Designing a nanobody against a SpoIIAA-like protein

A glutamate projects from a helix of the SpoIIAA-like protein of Pontibacter arcticus, placing a negative charge among leucines and a tyrosine. This protein is the target, and the binder is a nanobody.

Target sequence: MLQLELIFHNDALTVEVDLAKKFIKGVWLRQPTSKEFRKYISLVTEYALAQNITLALYDIRQRSYMEYCDQNWTLKEIFPLFEDKFKKLAYLTSLESLDLMDTLRLQEAQYTAKYPNKTFQIEHFLEEEKALEWLFE

Starting nanobody: QVQLVESGGGLVQSGDSLRLSCTASGRISKILYMGWYRQAPGKRRELVADIFSNGTINYADSVKGRFTISRDNTKDTVYLQMNSLKPEDTAVYYCNAIFLEGLGEYWGKGTQVTVSS

Predicted complex (target, then binder):
């Protein structure tokens, strides 16, 4: 059973952790601006790495898209920080969201020959229970 | 308890300069982020400039080229050098910091900047 502690909350993002299970959950409450996206992804990432968190769930169902420049920024500046430290990243999404296609691009890019050491897995889910089953298998 | 104390606000004329400072004190974990925000009467609080622990700096378009943010890590202090001030810069300026421990977010009480024409 997860025992989540709320560590951050504003009008854009809620962040909860279970430190014993090395798990972090971020819930986007609305579409962020590019500046908000980069600010909070940077902060959550630095926190997670400092706490030796290895499993992440981002609920993006209230997010509509990820700007192409932000996708590139994530691939260039964020995902390399996860190398050999994170195990799994789950996106909780919806079929109506263009953000699904944007995060699928991130998943595909992670497996290209440019990243010869596969260090963590990315998967997409429509239901939180299935995402959690996968994260903790 | 962490406290953020701003200083350096005041009344100046258009074209003048001011330098704001914000010092964090108390039980301080690693500072991940420090930023300056401002709020004019009847408007929403907006980002002016910020600086991340990795040295990344961002500016609002309206202040780019006129304002400079810098940080003195030895004193846990962030500065905002405001040059070529305009009446549109009139606002309460707030310091914001986010710390590693618990992603703790703190705000200062604000300092008034008033620019007369």
């Amino acid at each position: 059973m997860l025992q989540l502690e709320l560590i951050f909350h504003n009008d854009a993002l809620t962040v909860e952790v279970d430190l014993a299970k090395k798990f972090i959950k971020g819930v986007w409450l609305r579409q962020p601006t590019s500046k908000e996206f980069r600010k909070y992804i940077s902060l959550v990432t630095e926190y997670a790495l400092a706490q030796n968190i290895t499993l992440a769930l981002y609920d993006i169902r209230q997010r509509s898209y990820m700007e192409y420049c932000d996708q590139n920024w994530t691939l260039k500046e964020i995902f390399p920080l996860f190398e050999d430290k994170f195990k799994k990243l789950a996106y909780l999404t919806s079929l109506e969201s263009l953000d699904l296609m944007d995060t699928l691009r991130l998943q595909e890019a992670q497996y290209t020959a440019k990243y010869p050491n596969k260090t963590f897995q990315i998967e997409h889910f429509l239901e939180e229970e299935k995402a959690l089953e996968w994260l903790f298998e | 308890q962490v406290q953020l104390v701003e200083s350096g606000g005041g009344l100046v004329q258009s074209g003048d300069s001011l330098r704001l400072s914000c010092t964090a004190s108390g039980r301080i974990s690693k500072i991940l982020y420090m930023g300056w925000y401002r709020q004019a009467p009847g408007k929403r609080r907006e980002l002016v400039a910020d600086i991340f622990s990795n040295g990344t700096i961002n500016y609002a378009d309206s202040v780019k080229g006129r304002f400079t943010i810098s940080r003195d890590n030895t004193k846990d202090t962030v500065y905002l050098q405001m040059n070529s001030l305009k009446p549109e810069d009139t606002a309460v300026y707030y310091c914001n910091a986010i710390f590693l421990e618990g992603l703790g977010e703190y705000w200062g009480k604000g300092t008034q900047v008033t620019v007369s024409s």

All structures and outcomes here are computed predictions, and none has been tested by experiment. Residues are numbered sequentially along each chain, without an antibody numbering scheme.

The glutamate is target Glu46, which initially forms a salt bridge with binder Lys30 in the CDR1 loop and a hydrogen bond with Ser53 in CDR2. The binder's CDR3 loop covers target Leu43 and Tyr47 on the same helix and reaches Ile7 and Phe8 on a strand. Each variant is made from, and compared with, the best design so far, called the template.

1. The predicted effect on affinity of changing binder Tyr33 to Ala is strongly detrimental. In the template, this CDR1 tyrosine lies against target Lys39 and hydrogen-bonds to it. Alanine removes both ring and hydroxyl, and the nanobody can no longer be placed reliably, so this variant cannot tell us which loss matters. Tyr33 stays.

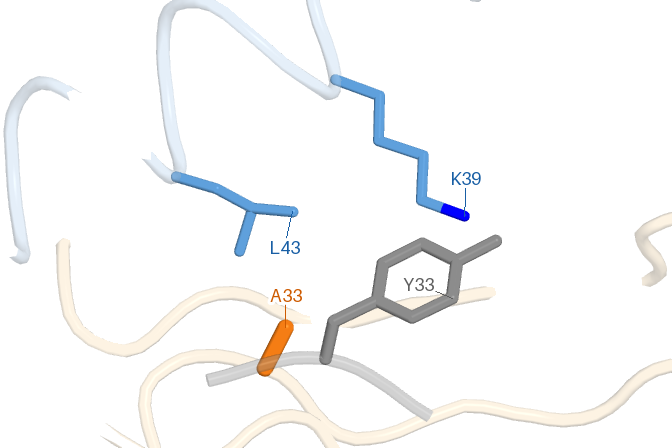
Binder Tyr33 to Ala near target Lys39 and Leu43, with the old side chain gray, the new one orange and target residues blue. The close-ups each come from a single predicted structure, whose polar contacts are dashed; the discussion ignores those that don't recur across predictions.

2. Here binder Gly55 to Ile and Leu103 to Phe are examined together. Predicted binding is enhanced. Gly55 in CDR2 has no lasting contact, whereas isoleucine rests on target Ser42, Glu46, Ile78 and Leu81, and its backbone hydrogen-bonds to Glu46. Phe103 in CDR3 keeps the leucine's partners, target Ile7, Phe8, Leu43 and Tyr47. Added nonpolar burial plausibly outweighs the loss of binder Lys30's salt bridge, though neither change can be credited alone. Both enter the template.

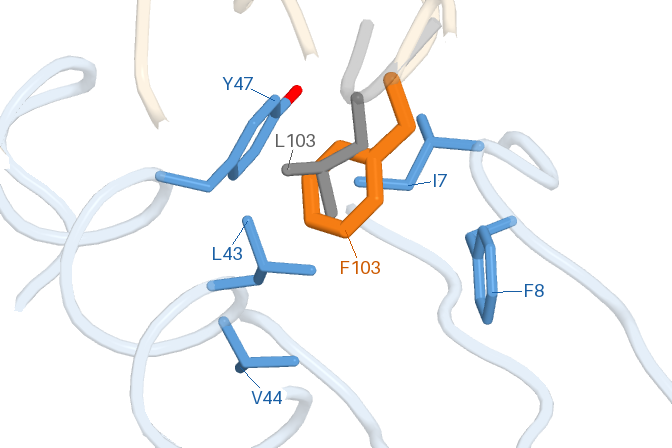
Binder Leu103 to Phe among target Ile7, Phe8, Leu43, Val44 and Tyr47.

3. With binder Leu32 to Arg and Phe103 to Tyr, modelled binding is severely impaired. Leu32 in CDR1 normally leans on target Glu46 and Tyr47, while Phe103 occupies the hydrophobic patch between helix and strand. No dependable bound arrangement emerges. Burying either a charge or a hydroxyl could be costly, and both changes are dropped.

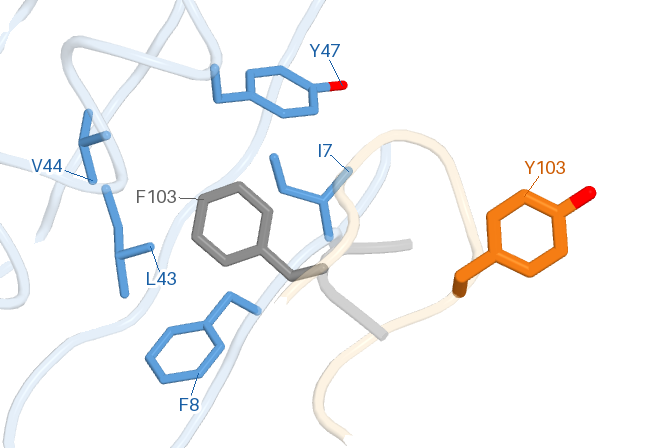
Binder Phe103 to Tyr, overlaid on the template's pose, with target Ile7, Phe8, Leu43, Val44 and Tyr47.

4. The expected effect on affinity of binder Phe52 to Lys with Phe103 to Trp is highly detrimental. The CDR2 ring at 52 had covered target Ser42, Leu43 and Glu46, and the variant yields no trustworthy complex. Lysine may replace that flat surface poorly, or tryptophan may be too large for the patch around target Phe8. The template stands.

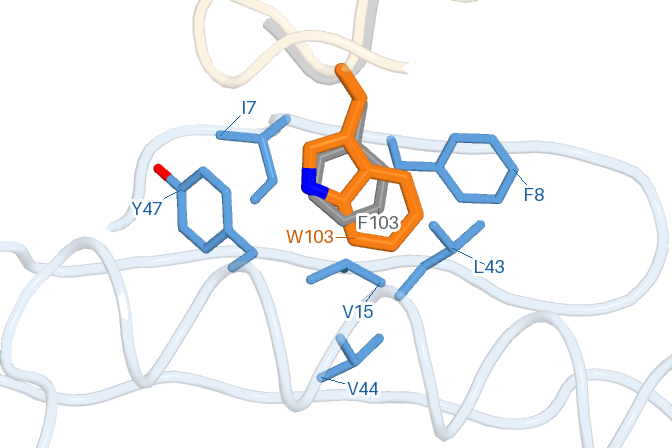
Binder Phe103 to Trp with target Ile7, Phe8, Val15, Leu43, Val44 and Tyr47.

5. Here binder Asn54 to His is examined, and it enhances predicted binding. Histidine keeps this CDR2 position's backbone and side-chain hydrogen bonds to target Glu46 and its contact with Leu81, while also reaching Leu49. The imidazole seems to suit a spot that needs both a polar partner and some surface for leucines. Elsewhere, binder Phe103 gains target Val44, and binder Thr56 loses a hydrogen bond to target Glu77. His54 is carried forward.

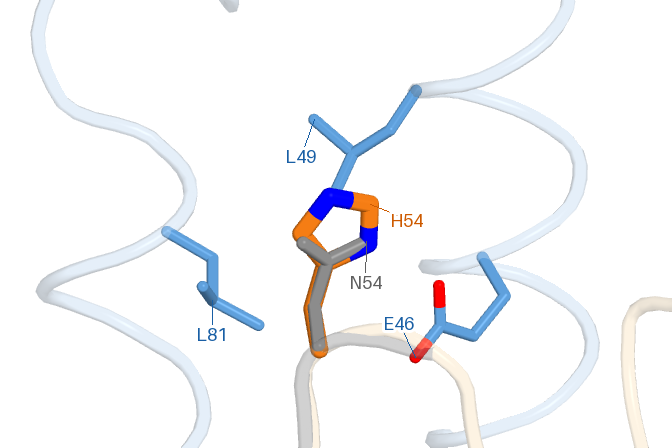
Binder Asn54 to His beside target Glu46, Leu49 and Leu81.

6. With binder Phe52 to Ile, computed binding is greatly impaired. Isoleucine still meets target Ser42 and Leu43 but trades Glu46 for Lys39. Binder Ser53 and His54 both lose their backbone hydrogen bonds to Glu46, and the returning Lys30 salt bridge does not compensate. A ring at 52 may help hold CDR2 against the glutamate. Phe52 stays.

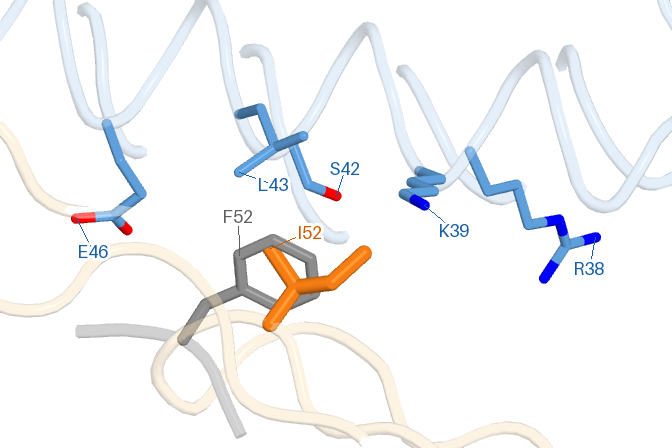
Binder Phe52 to Ile with target Arg38, Lys39, Ser42, Leu43 and Glu46.

7. The predicted effect on affinity of binder Phe52 to His with Ser53 to Tyr is strongly detrimental. Histidine keeps the phenylalanine's partners, but Tyr53 only grazes target Glu46, without the backbone hydrogen bond that serine made. That loss could be responsible, as could the smaller, more polar ring at 52. Neither change is kept.

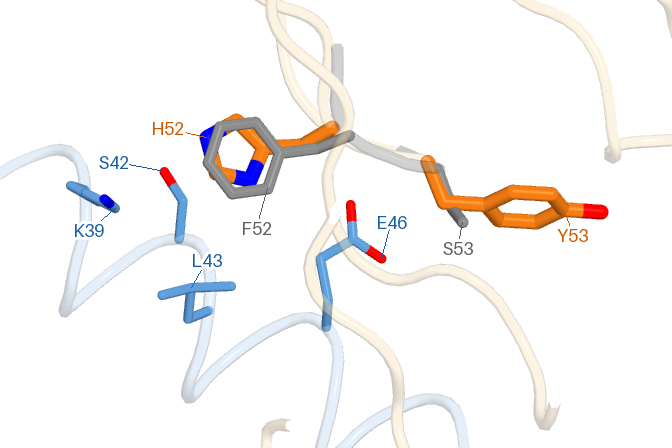
Binder Phe52 to His and Ser53 to Tyr with target Lys39, Ser42, Leu43 and Glu46.

8. Here binder His54 to Arg and Gly102 to Thr are examined. Expected binding is sharply diminished. Arginine might seem a natural partner for target Glu46, yet it loses the side-chain hydrogen bond, retaining only the backbone bond and the packing. In CDR3, Thr102 gives up glycine's faint contact with target Ile7 and may also restrict the loop. Either change could be at fault, and the template stands.

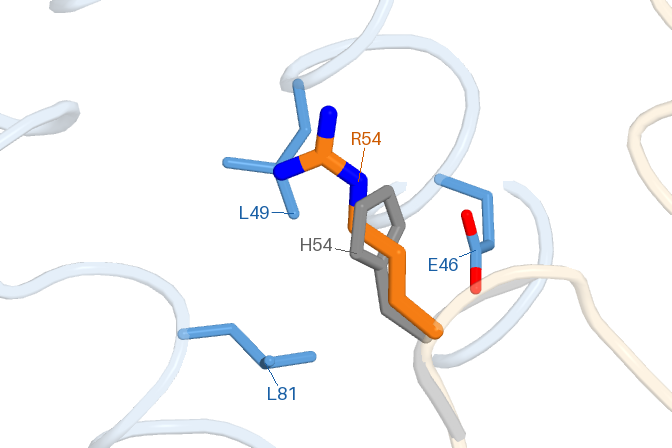
Binder His54 to Arg beside target Glu46, Leu49 and Leu81.

9. With binder His54 to Asp and Ile98 to Met, predicted binding is severely impaired. Aspartate keeps only the backbone bond to target Glu46, leaves Leu49 and Leu81, and brings like charges together. Met98 in CDR3 contacts target Leu43 as isoleucine did. Aspartate is therefore the likelier cause, although it is not tested alone. Both changes are discarded.

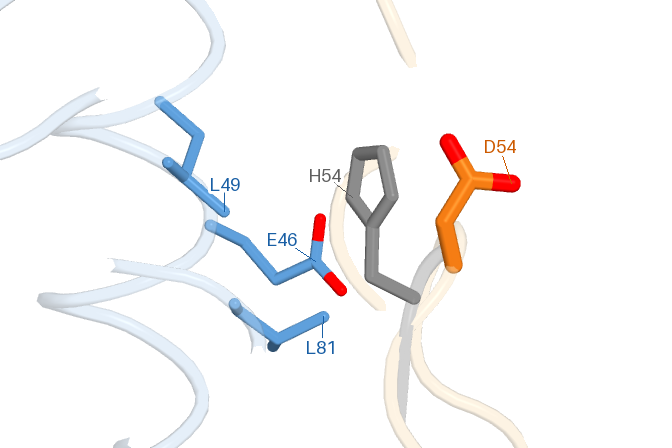
Binder His54 to Asp beside target Glu46, Leu49 and Leu81.

10. The computed effect on affinity of binder Phe52 to Tyr with Phe103 to Tyr is highly detrimental. Each ring gains a hydroxyl, one on the helix near target Ser42 and the other in the hydrophobic patch near Val44. The nanobody's placement becomes uncertain, so contacts cannot apportion the blame. The template is unchanged.

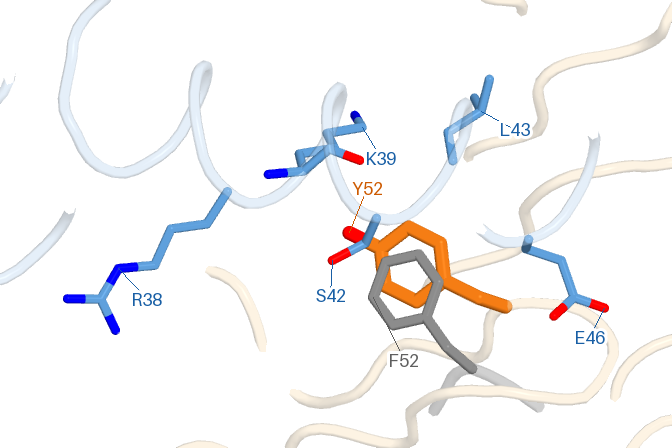
Binder Phe52 to Tyr with target Arg38, Lys39, Ser42, Leu43 and Glu46.

11. Here binder Phe52 to Tyr is examined alone, and it enhances predicted binding. Tyrosine lies on target Ser42 and Glu46, and binder Thr56 regains its bond to target Glu77. Some packing against target Leu43, Ala50 and Leu81 is lost, so the contacts do not fully explain the gain. Tyr52 joins the template, and the contrast with variant 10 points to Tyr103 as the harmful change there.

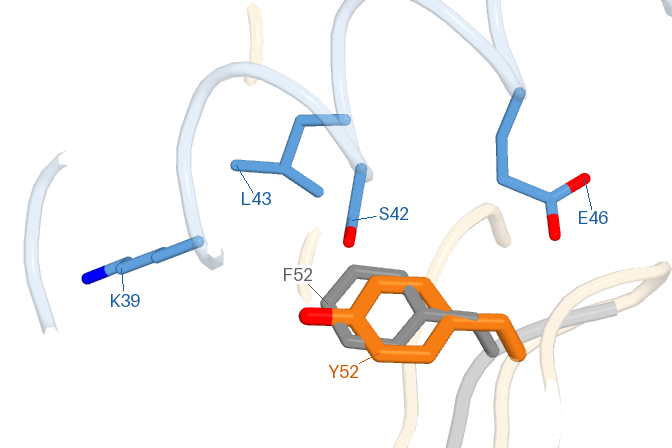
Binder Phe52 to Tyr with target Lys39, Ser42, Leu43 and Glu46.

12. With binder Tyr52 to Phe and Phe103 to Tyr, modelled binding is greatly impaired. Position 52 returns to its earlier contacts, and binder Thr56 releases target Glu77. Tyr103 hydrogen-bonds to the backbone of target Leu43 and Val44 but loses its packing against Val44. The reversion probably accounts for some of the drop; beyond that, the new bonds may not repay the cost of taking a hydroxyl out of water. Tyr52 and Phe103 remain.

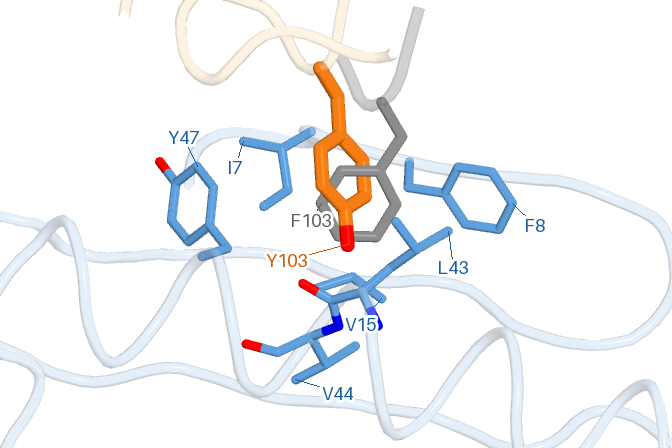
Binder Phe103 to Tyr with target Ile7, Phe8, Val15, Leu43, Val44 and Tyr47.

13. The expected effect on affinity of binder Tyr33 to Phe with Ser53 to Ile is beneficial. Either ring at 33 merely brushes target Leu43, so the hydroxyl appears dispensable in this template. Ile53 preserves the backbone bond to target Glu46 and adds packing against it. That is a plausible source of the gain, though the changes are not separated. Both are carried forward.

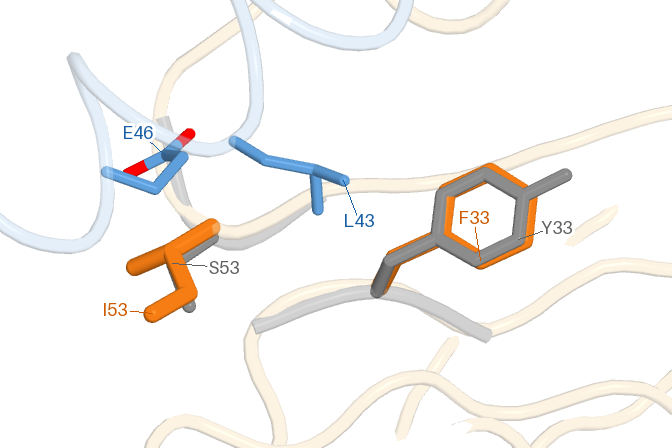
Binder Ser53 to Ile and Tyr33 to Phe with target Leu43 and Glu46.

14. Here binder Ile55 to Phe and Gly102 to Ala are examined. Predicted binding is much diminished. Phe55 touches more of the target, adding Thr45 and Leu81, but loses its backbone bond to Glu46. Binder Thr56 also loses target Glu77, and binder Glu105 its salt bridge to target Lys39. The ring may displace CDR2, or Ala102, which only skims target Ile7, may strain CDR3. Neither is kept.

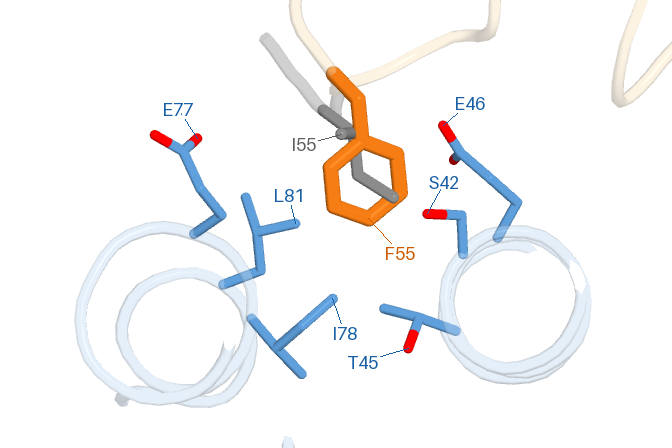
Binder Ile55 to Phe with target Ser42, Thr45, Glu46, Glu77, Ile78 and Leu81.

15. With binder Leu32 to Phe and Ile55 to Val, computed binding is severely impaired. In the template, Leu32 fits against target Leu43, Glu46 and Tyr47, and Ile55 reaches Ile78. The variant has no reliable placement. Both changes stay hydrophobic, suggesting a problem of shape, such as crowding at 32 or too short a reach at 55. The template stands.

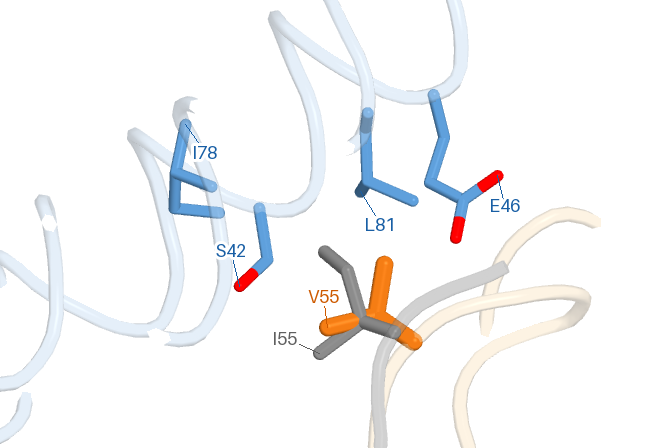
Binder Ile55 to Val with target Ser42, Glu46, Ile78 and Leu81.

16. The predicted effect on affinity of binder Ile98 to Glu is strongly detrimental. Isoleucine had rested on target Leu43, and with glutamate no convincing complex forms. Although target Lys39 is nearby, a carboxylate against leucine probably costs more than any attraction returns. Ile98 stays.

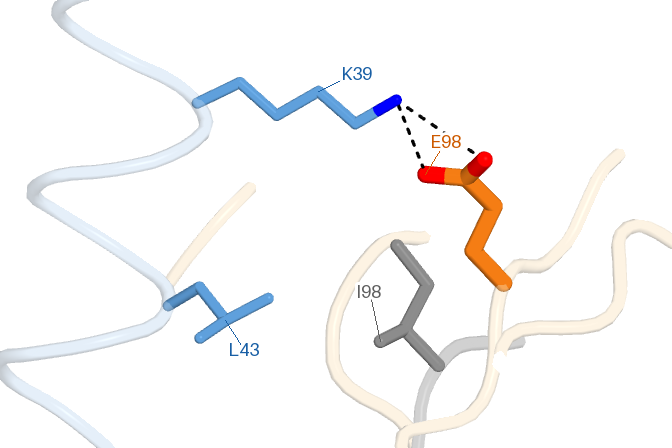
Binder Ile98 to Glu with target Lys39 and Leu43.

The best design overall is variant 13, which is predicted to bind far better than the starting nanobody. It carries Tyr33 to Phe, Phe52 to Tyr, Ser53 to Ile, Asn54 to His, Gly55 to Ile and Leu103 to Phe.

Final nanobody: QVQLVESGGGLVQSGDSLRLSCTASGRISKILFMGWYRQAPGKRRELVADIYIHITINYADSVKGRFTISRDNTKDTVYLQMNSLKPEDTAVYYCNAIFLEGFGEYWGKGTQVTVSS

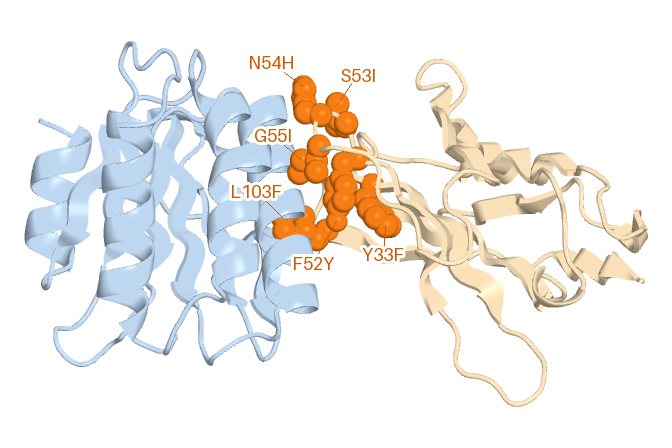
The whole final complex, with the target pale blue, the binder pale orange and side chains that differ from the start as orange spheres.

The predictions favor a binder that wraps CDR2 around target Glu46, with backbone hydrogen bonds from binder positions 53 to 55 and a side-chain bond from His54, whose ring also meets target Leu49 and Leu81. They favor a six-membered aromatic ring at binder 52, preferably tyrosine, and designs with isoleucine at 53 and 55, the latter reaching target Ile78. Around target Leu43 and Tyr47, they favor nonpolar cover from binder Leu32, Ile98, Leu100 and Phe103, with Phe103 extending to target Phe8 and Val44. The best design also keeps a ring at 33 and glycine at 102, while binder Thr56 and Glu105 pair with target Glu77 and Lys39, respectively.

The predictions argue most clearly against alanine at binder 33, isoleucine at 52, glutamate at 98 and tyrosine at 103. Charges at 32, 52 or 54, and larger rings at 32, 53, 55 or 103, also look unfavorable, though they appear only in paired changes. Above all, the modelled interface discourages trading the hydrogen bonds to target Glu46 for extra contact elsewhere.